Student: This site, on a methyltransferase domain protein from Pseudoruegeria, mixes greasy side chains with charged ones. How can a 66-residue minibinder cover the first kind without stranding the second away from water?

The target is MAWWPRLRPDDRNLRPHEAPGQCIAPAASRNAAGILAVLSDHLPESGRALELASGTGQHVTACAAQHPGITWQPSEIDESRLESVRQWVDASEQANLLAPLRLDATRAPYPGAPYDVILLVNLFHLVSEEECWAILTNSAAALADGGLLCFYGPFLRDGRFASAGDRAFHAHLQGIDPGVGYKDVRDLRNWLASRGFTVKECRDMPANNLMWVCRKAG

The starting binder is SVDYGKFSGKEFLALIREFLERNGLSPTSPGVRIDIFTSDDIELWLPPALARKFHALAAEKLREMQ

Computed backbone of the complex, before any changes:
């Protein structure tokens, strides 16, 4: 029998948890470099950025270091992740990196709006379709005119998985919650166009992931 | 310190499984948390004492891979 960790049905990354201690994350450093590279082609010199579902805080901390003219607001719903982000923020001593907000991305309004940039990493495939559309709607409302919505993760490509590994992980997610899983590039493009966003870039990333940079119409 | 970047996601899951089995733990044991973001992007959260034991196992496995 194939071994996957037995997760509780409600153990999605958007739910609060007890603070666990030390985090070990082999892939996160590898992903951060690619994300930073794409963002550096698009981010403004100055402004305010919100990161949804900041996880460990590794991505937002790296963004703050590379983009000192932007003030970065981390956020997370999960208490253990908030504590991790808080520790990373404190240790970094970066003036442009704010203390994290406790934030449910599915609930509007986002505190501190408007933002010039909203970033989310590995969120959409871990939520339901309804939650995905809610997060997109809330993000659009929280962005300033001309602001950037940036997101990263795995997606269906016109109804097809990019790999057998992606198909297997999607099936695993659906085994936990049948309403959760990969969202399709075509559905996201249609939604974005209907709300006046321009997709500036949708770049192929390692592990068959995509990095999106989308601009809200002014 | 351990170079965790040398573990693929699959290798890291196998290491987590072995660690839990050796220590009589499960993915739901107090203080243990496994967050899976993609097939390759996996986070393991442990209390400090368990984390020290995990680092020791990881170091052992890296030496065996040499």
């Amino acid at each position: 029998m194939a071994w996957w960790p037995r997760l509780r049905p409600d153990d999605r990354n958007l739910r609060p948890h007890e603070a666990p201690g030390q985090c070990i994350a082999p892939a996160a450093s590898r992903n951060a470099a690619g994300i930073l590279a794409v963002l550096s082609d698009h981010l403004p010199e100055s402004g305010r950025a919100l990161e949804l579902a900041s996880g460990t805080g590794q991505h937002v901390t790296a963004c703050a270091a590379q983009h000192p003219g932007i003030t970065w607001q981390p956020s997370e719903i999960d208490e253990s992740r908030l504590e991790s982000v808080r520790q990373w923020v404190d240790a970094s001593e970066q003036a442009n990196l704010l203390a994290p907000l406790r934030l449910d991305a599915t609930r509007a309004p986002y505190p501190g709006a408007p933002y010039d940039v909203i970033l989310l990493v590995n969120l959409f495939h871990l939520v339901s379709e309804e939650e995905c559309w809610a997060i997109l709607t809330n993000s659009a409302a929280a962005l300033a005119d001309g602001g950037l919505l940036c997101f990263y993760g795995p997606f269906l490509r016109d109804g097809r998985f990019a790999s057998a590994g992606d198909r297997a992980f999607h099936a695993h997610l659906q085994g936990i919650d049948p309403g959760v899983g990969y969202k399709d590039v075509r559905d996201l493009r249609n939604w974005l166009a209907s709300r006046g966003f321009t997709v500036k870039e949708c770049r192929d990333m390692p592990a068959n992931n995509l990095m999106w940079v989308c601009r809200k119409a002014g | 310190s351990v170079d965790y970047g040398k573990f693929s996601g699959k290798e890291f899951l196998a290491l987590i499984r072995e660690f839990l089995e050796r220590n009589g733990l499960s993915p739901t044991s107090p203080g243990v948390r496994i967050d899976i973001f993609t097939s390759d992007d996996i986070e393991l959260w442990l209390p400090p004492a368990l984390a020290r034991k995990f680092h020791a196992l990881a170091a052992e496995k890296l030496r065996e891979m040499q």

Tutor: Take the replacements in turn, comparing each variant with the current lead, which begins as that starting binder. Every structure and binding verdict here is computed, not measured.

Student: In the binder's second strand, Leu44 pairs backbones with target Ile24. His55, in the second helix, touches Ile24 and hydrogen-bonds to target Gln22. Do p.Leu44Trp and p.His55Trp push affinity up or down?

Tutor: Sharply down, in the prediction, with no reliable pose. Two bulky rings may crowd the strand pairing, though either could be responsible.

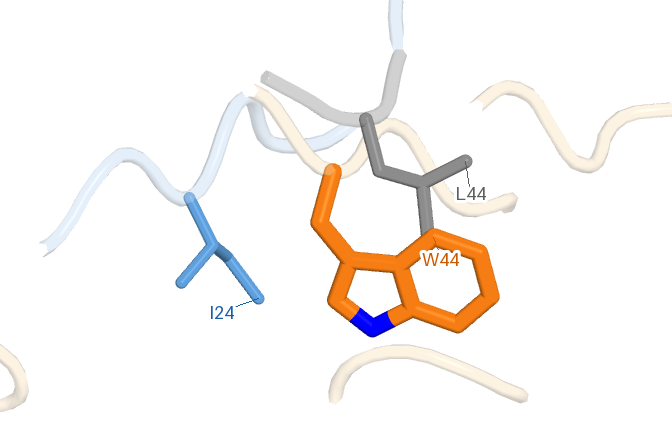
The binder's p.Leu44Trp beside target Ile24, with the old side chain gray, the new one orange and target residues blue. The close-ups each come from a single predicted structure, whose polar contacts are dashed; the text goes by what most predictions agree on, which may be fewer bonds.

Student: Strand residue Leu46 pairs backbones with target Gln22. True or false: p.Leu46Phe weakens binding.

Tutor: True, as predicted. The backbone bond survives and binder Leu44 gains side-chain contact with target Ile24, so the contacts don't explain the loss.

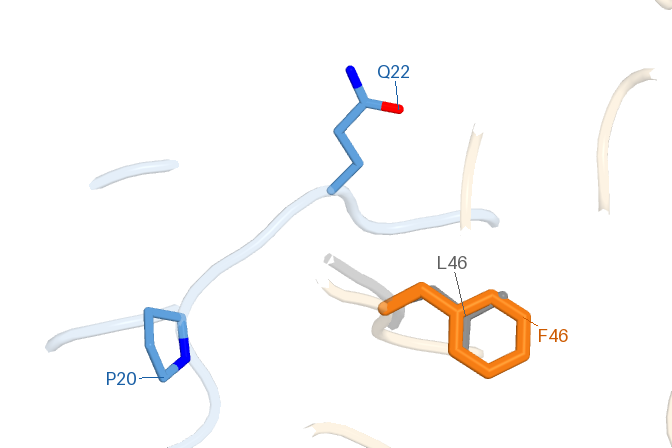
p.Leu46Phe near target Pro20 and Gln22.

Student: In the first strand, Arg33 touches target His17, salt-bridges to Asp78, hydrogen-bonds to Ser80 and sits near the like-charged Arg81. Ile36 meets target Trp4 and Phe169. How does p.Arg33Phe with p.Ile36Val rank?

Tutor: About level in predicted affinity, so the lead stays. Phe33 finds no steady partner and binder Glu43 loses its bridge to target Arg81, while Val36 adds target Pro5 and Leu7. Gains and losses may cancel.

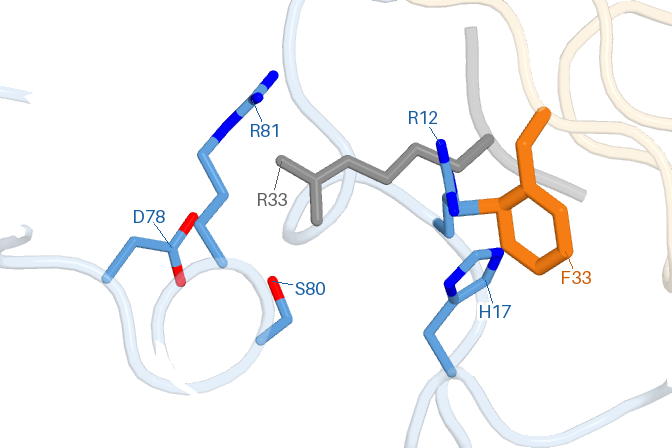
p.Arg33Phe with target His17, Asp78, Ser80 and Arg81.

Student: Loop residue Tyr4 rests on target Ile24 and Pro26, and helical Phe54 on Ile24. Are p.Tyr4Arg and p.Phe54Glu bad news?

Tutor: Yes, predicted binding suffers badly, and no placement is trustworthy. Charges probably make poor cover for this greasy patch.

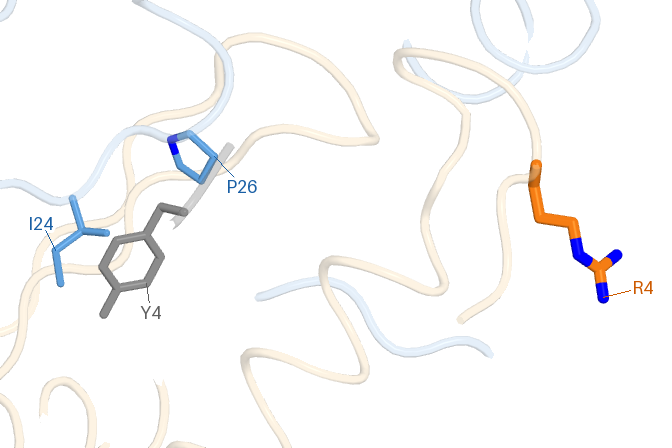
p.Tyr4Arg laid onto the earlier pose, by target Ile24 and Pro26.

Student: Pro47, in the loop after the second strand, has no steady target contact. Which way does p.Pro47Ile move affinity?

Tutor: Down, by the model, and the pose becomes uncertain. Proline's rigidity may hold the turn into the helix.

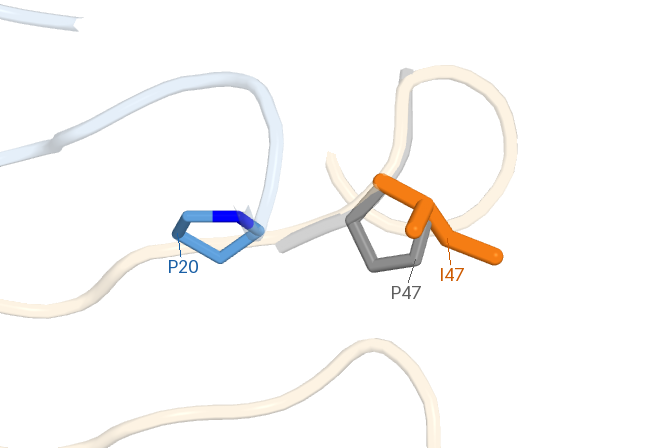
p.Pro47Ile laid onto the earlier pose, near target Pro20.

Student: Leu20, in the first helix, only grazes target Trp3. True or false: p.Leu20Val binds less well.

Tutor: True, the prediction is weaker, with no settled pose. Valine is smaller and less suited to helices, so the binder's own fold may suffer.

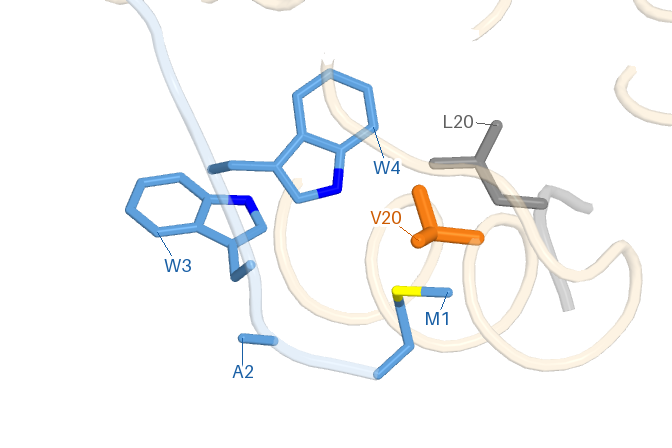
p.Leu20Val near target Trp3 and Trp4.

Student: Glu43 lies against target Cys23 and salt-bridges to Arg81; Leu44 pairs with target Ile24. Rank p.Glu43Ser plus p.Leu44Gln against the current lead.

Tutor: The lead is predicted to be far stronger, and the variant has no dependable pose. Losing the charge, making position 44 polar, or both could undermine this strand.

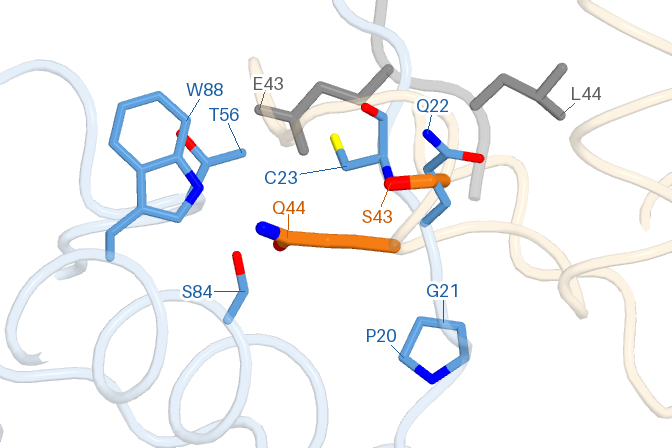
p.Glu43Ser and p.Leu44Gln laid onto the earlier pose, around target Gln22 and Cys23.

Student: Thr38, in the first strand, touches target Pro154. Does p.Thr38Ser hurt?

Tutor: Yes, modelled binding falls and the placement is doubtful. The missing methyl may have helped both packing and strand shape.

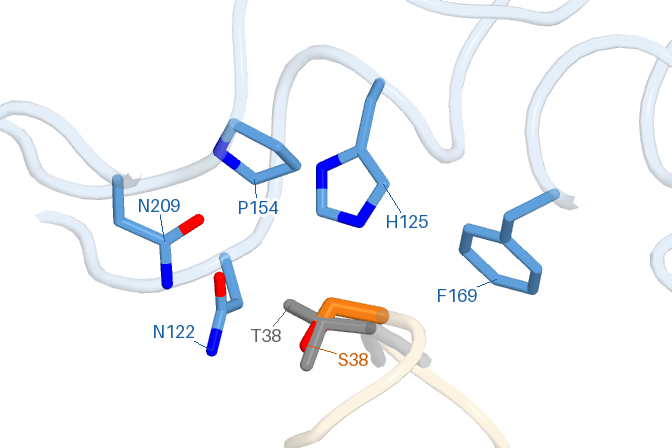
p.Thr38Ser with target Asn122, His125 and Pro154.

Student: Loop residue Gly5 makes a backbone hydrogen bond to target Arg30, and helical Phe12 covers target Ile24 and Pro26. Up or down for p.Gly5Thr with p.Phe12Met?

Tutor: Far down, computationally, without a credible pose. Threonine may strain the loop, or methionine may cover the patch less well than a ring.

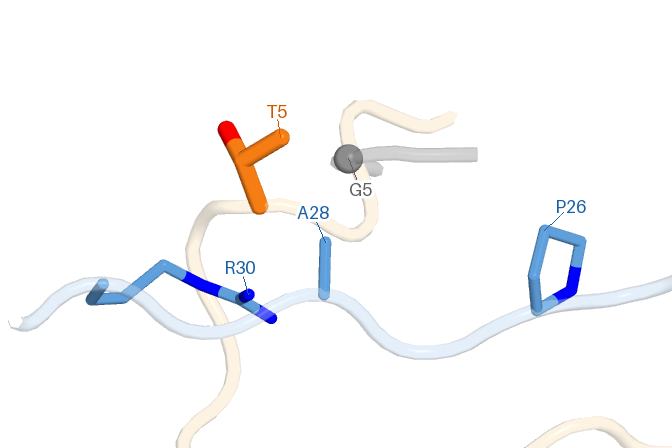
p.Gly5Thr near target Pro26, Ala28 and Arg30.

Student: Besides Gly5's bond to target Arg30, strand residue Phe37 touches target Arg81 and Asn122 and bonds through its backbone to His125. True or false: p.Gly5Ala with p.Phe37Tyr loses affinity.

Tutor: False; predicted binding is about equal, and neither is kept. Both backbone bonds persist, although Tyr37 leaves target Arg81. This pose seems to accommodate the small additions.

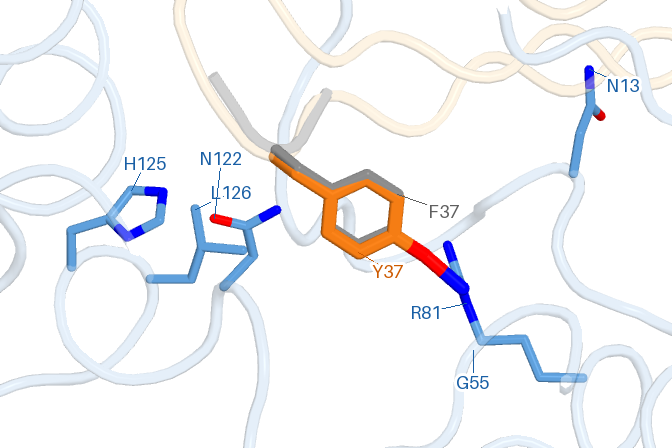
p.Phe37Tyr with target Arg81, Asn122 and His125.

Student: Loop residue Pro27 brushes target Trp3, and Leu44 pairs with target Ile24. Which is stronger, the current lead or p.Pro27Arg with p.Leu44Arg?

Tutor: The lead, by a wide predicted margin; the variant finds no convincing pose. Every variant altering Leu44 fares badly, suggesting that leucine fits there, but each carries a second replacement.

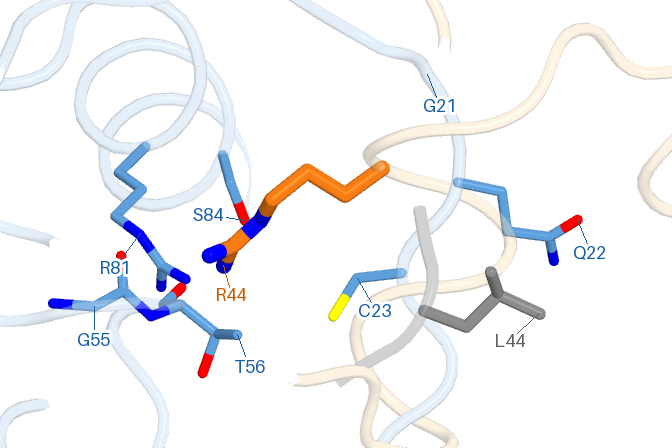
p.Leu44Arg laid onto the earlier pose, near target Gln22, Cys23 and Arg81.

Student: Helical Arg17 lies on target Trp3, and Leu46 pairs with target Gln22. Is p.Arg17Tyr with p.Leu46Ile trouble?

Tutor: Yes, computed binding drops steeply and the pose is unresolved. Given the phenylalanine result, position 46 may need leucine's shape, though Tyr17 could be to blame.

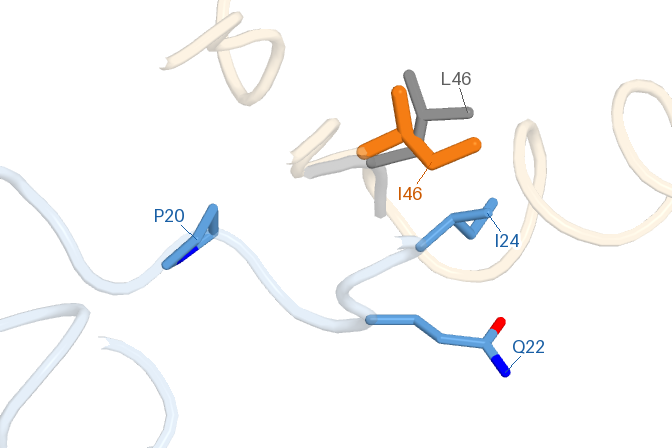
p.Leu46Ile laid onto the earlier pose, by target Pro20, Gln22 and Ile24.

Student: Asp41, in the second strand, touches target Ala27 and hydrogen-bonds to Asn122. What's your view of p.Asp41Asn, up or down?

Tutor: Strongly up, in the prediction, and it becomes the current lead. Asn41 itself only skims target Ala27, but the pose shifts. Binder Asp40 gains a backbone bond to target Arg30 as Gly5 loses its own. Binder Trp45 reaches target His17 and Ser80, while binder Arg33 releases target Asp78 and Ser80. Perhaps a neutral amide is cheaper to shield from water than a carboxylate, allowing a better seating.

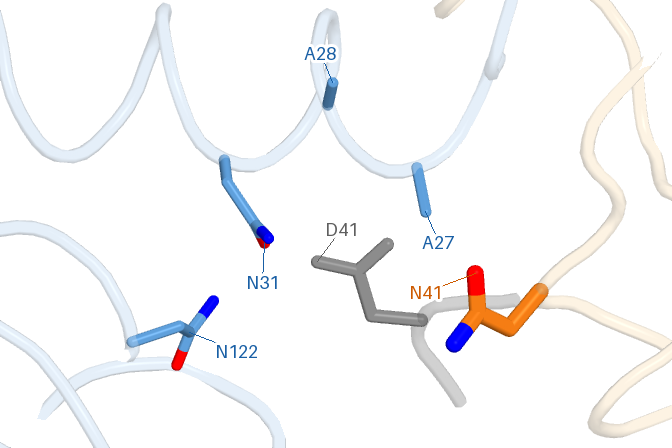
p.Asp41Asn with target Ala27, Asn31 and Asn122.

Student: Gly5 now lightly touches target Pro26, Ser29 and Arg30. True or false: p.Gly5Ala alone weakens binding.

Tutor: True, and the predicted loss is large. Ala5 presses against target Ser29 and Arg30, and the pose moves again. Binder Asp40 loses its backbone bond to Arg30, and binder Arg33 returns to target Asp78. The methyl, tolerated earlier alongside Tyr37, apparently doesn't fit the newer seating.

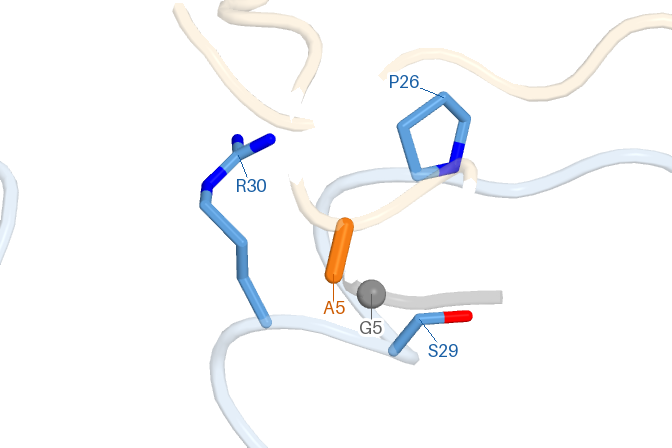
p.Gly5Ala with target Pro26, Ser29 and Arg30.

Student: Tyr4 now contacts target Ile24, Pro26 and Trp88, while loop residue Ser39 has no steady partner. Rank p.Tyr4Trp with p.Ser39Asp.

Tutor: The variant is predicted to be stronger and takes the lead, keeping Asn41. Trp4 retains only target Ile24, Asp39 has no steady contact, and binder Trp45 and His55 each lose one. The contacts don't explain the gain, and neither replacement can claim it alone.

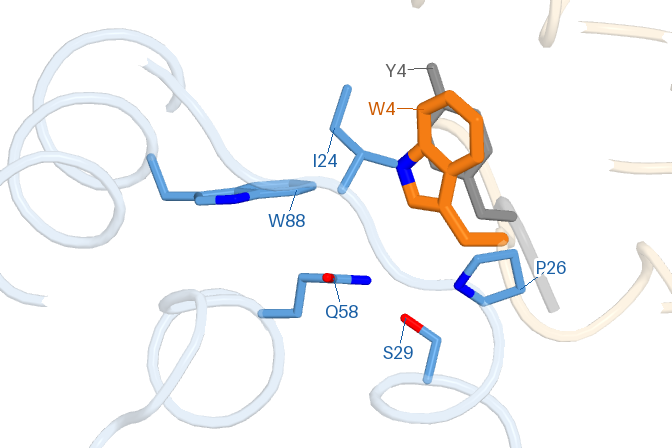
p.Tyr4Trp with target Ile24, Pro26 and Trp88.

Student: Pro48, at the start of the second helix, touches target Gln87. Is p.Pro48Val bad news?

Tutor: Yes, expected binding falls a long way. Val48 still meets Gln87, so the cause may be backbone shape: proline suits a helix's first turn.

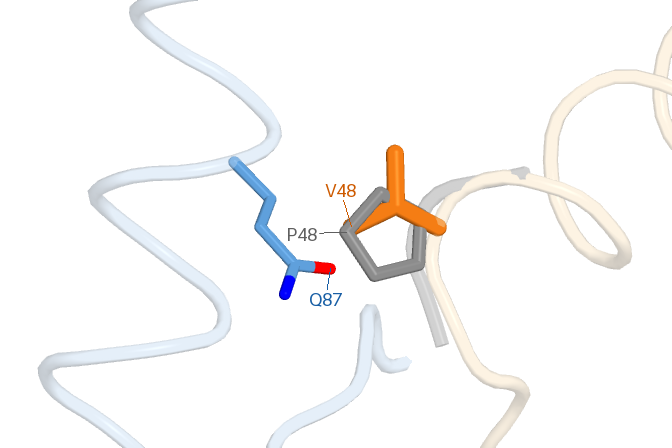
p.Pro48Val beside target Gln87.

Student: Loop residue Asp40 holds target Arg30 by a salt bridge and a backbone bond. Glu43 touches target Cys23 and bridges to Arg81. Where do p.Asp40Glu and p.Glu43Asp send affinity?

Tutor: Steeply down, the model says, leaving no reliable pose. Both charges remain, so side-chain reach probably matters at one position or both.

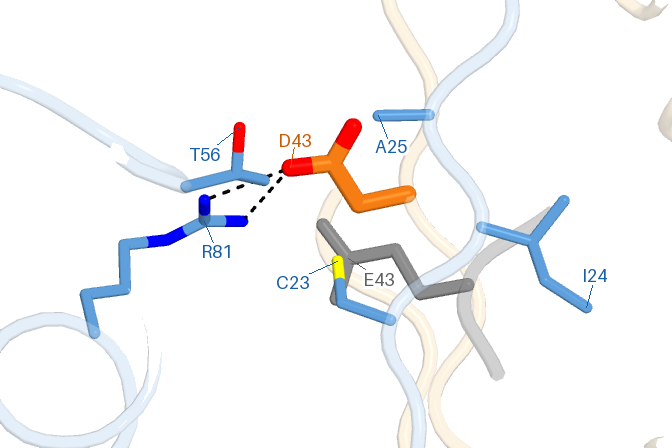
p.Glu43Asp with target Cys23, Thr56 and Arg81.

Student: In the first strand, Asp35 now grazes target Leu14, and Phe37 grazes target Arg8, Asp10 and Asp11. True or false: p.Asp35Asn with p.Phe37Tyr binds less well.

Tutor: False; it is predicted to bind better and becomes the lead. Tyr37 settles against target Pro9, and Asn35 brushes target Asp10. Shedding a negative charge near those aspartates may help, as may the ring's contact with proline; their shares can't be separated.

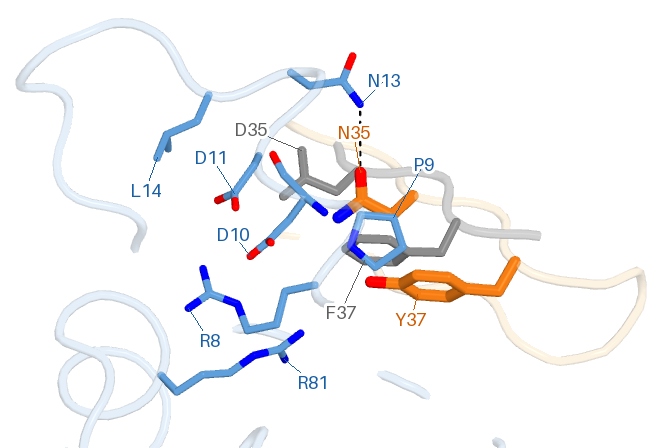
p.Phe37Tyr and p.Asp35Asn with target Pro9, Asp10 and Leu14.

Student: Which design comes out best overall?

Tutor: That one, carrying p.Tyr4Trp, p.Asp35Asn, p.Phe37Tyr, p.Ser39Asp and p.Asp41Asn. Its interface is confidently modelled, and its predicted binding is far better than the start's.

Its sequence is SVDWGKFSGKEFLALIREFLERNGLSPTSPGVRINIYTDDNIELWLPPALARKFHALAAEKLREMQ

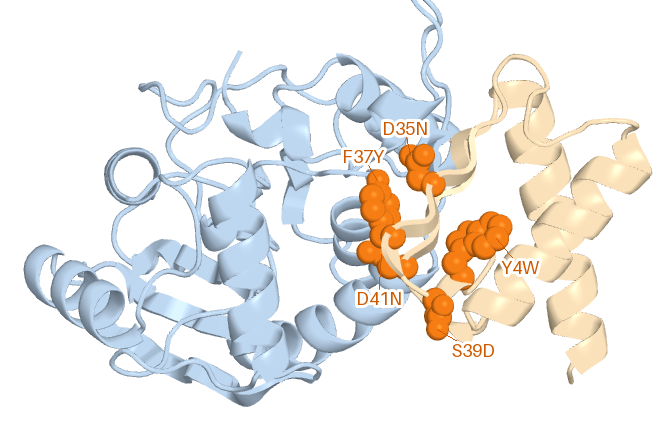
The whole final complex, with the target pale blue, the binder pale orange and side chains differing from the start as orange spheres.

Student: So what does this target want from a binder?

Tutor: The predictions favor a strand that pairs with the target's, binder Leu44 with target Ile24 and binder Leu46 with target Gln22. Between them, binder Trp45 spreads over target Gly21, Cys23, Ser80, Arg81 and Ser84. Aromatic rings at binder positions 4, 12 and 54 cover target Ile24, while binder His55 bonds to target Gln22 and touches Trp88.

Around that core, they favor matched charges: binder Asp40 with target Arg30, binder Glu43 with target Arg81, and binder Arg33, in the final pose, with target Asp10. Neutral asparagine at binder position 41 is the clearest single gain. Trp4 with Asp39, and Asn35 with Tyr37, are supported only as pairs.

They also favor keeping the binder's Gly5, Leu20, Thr38, Pro47 and Pro48. Avoid a bulkier residue at position 46 and, on the evidence of paired replacements, charges on the greasy patch, departures from Leu44 and changes in the length of the bridging acids.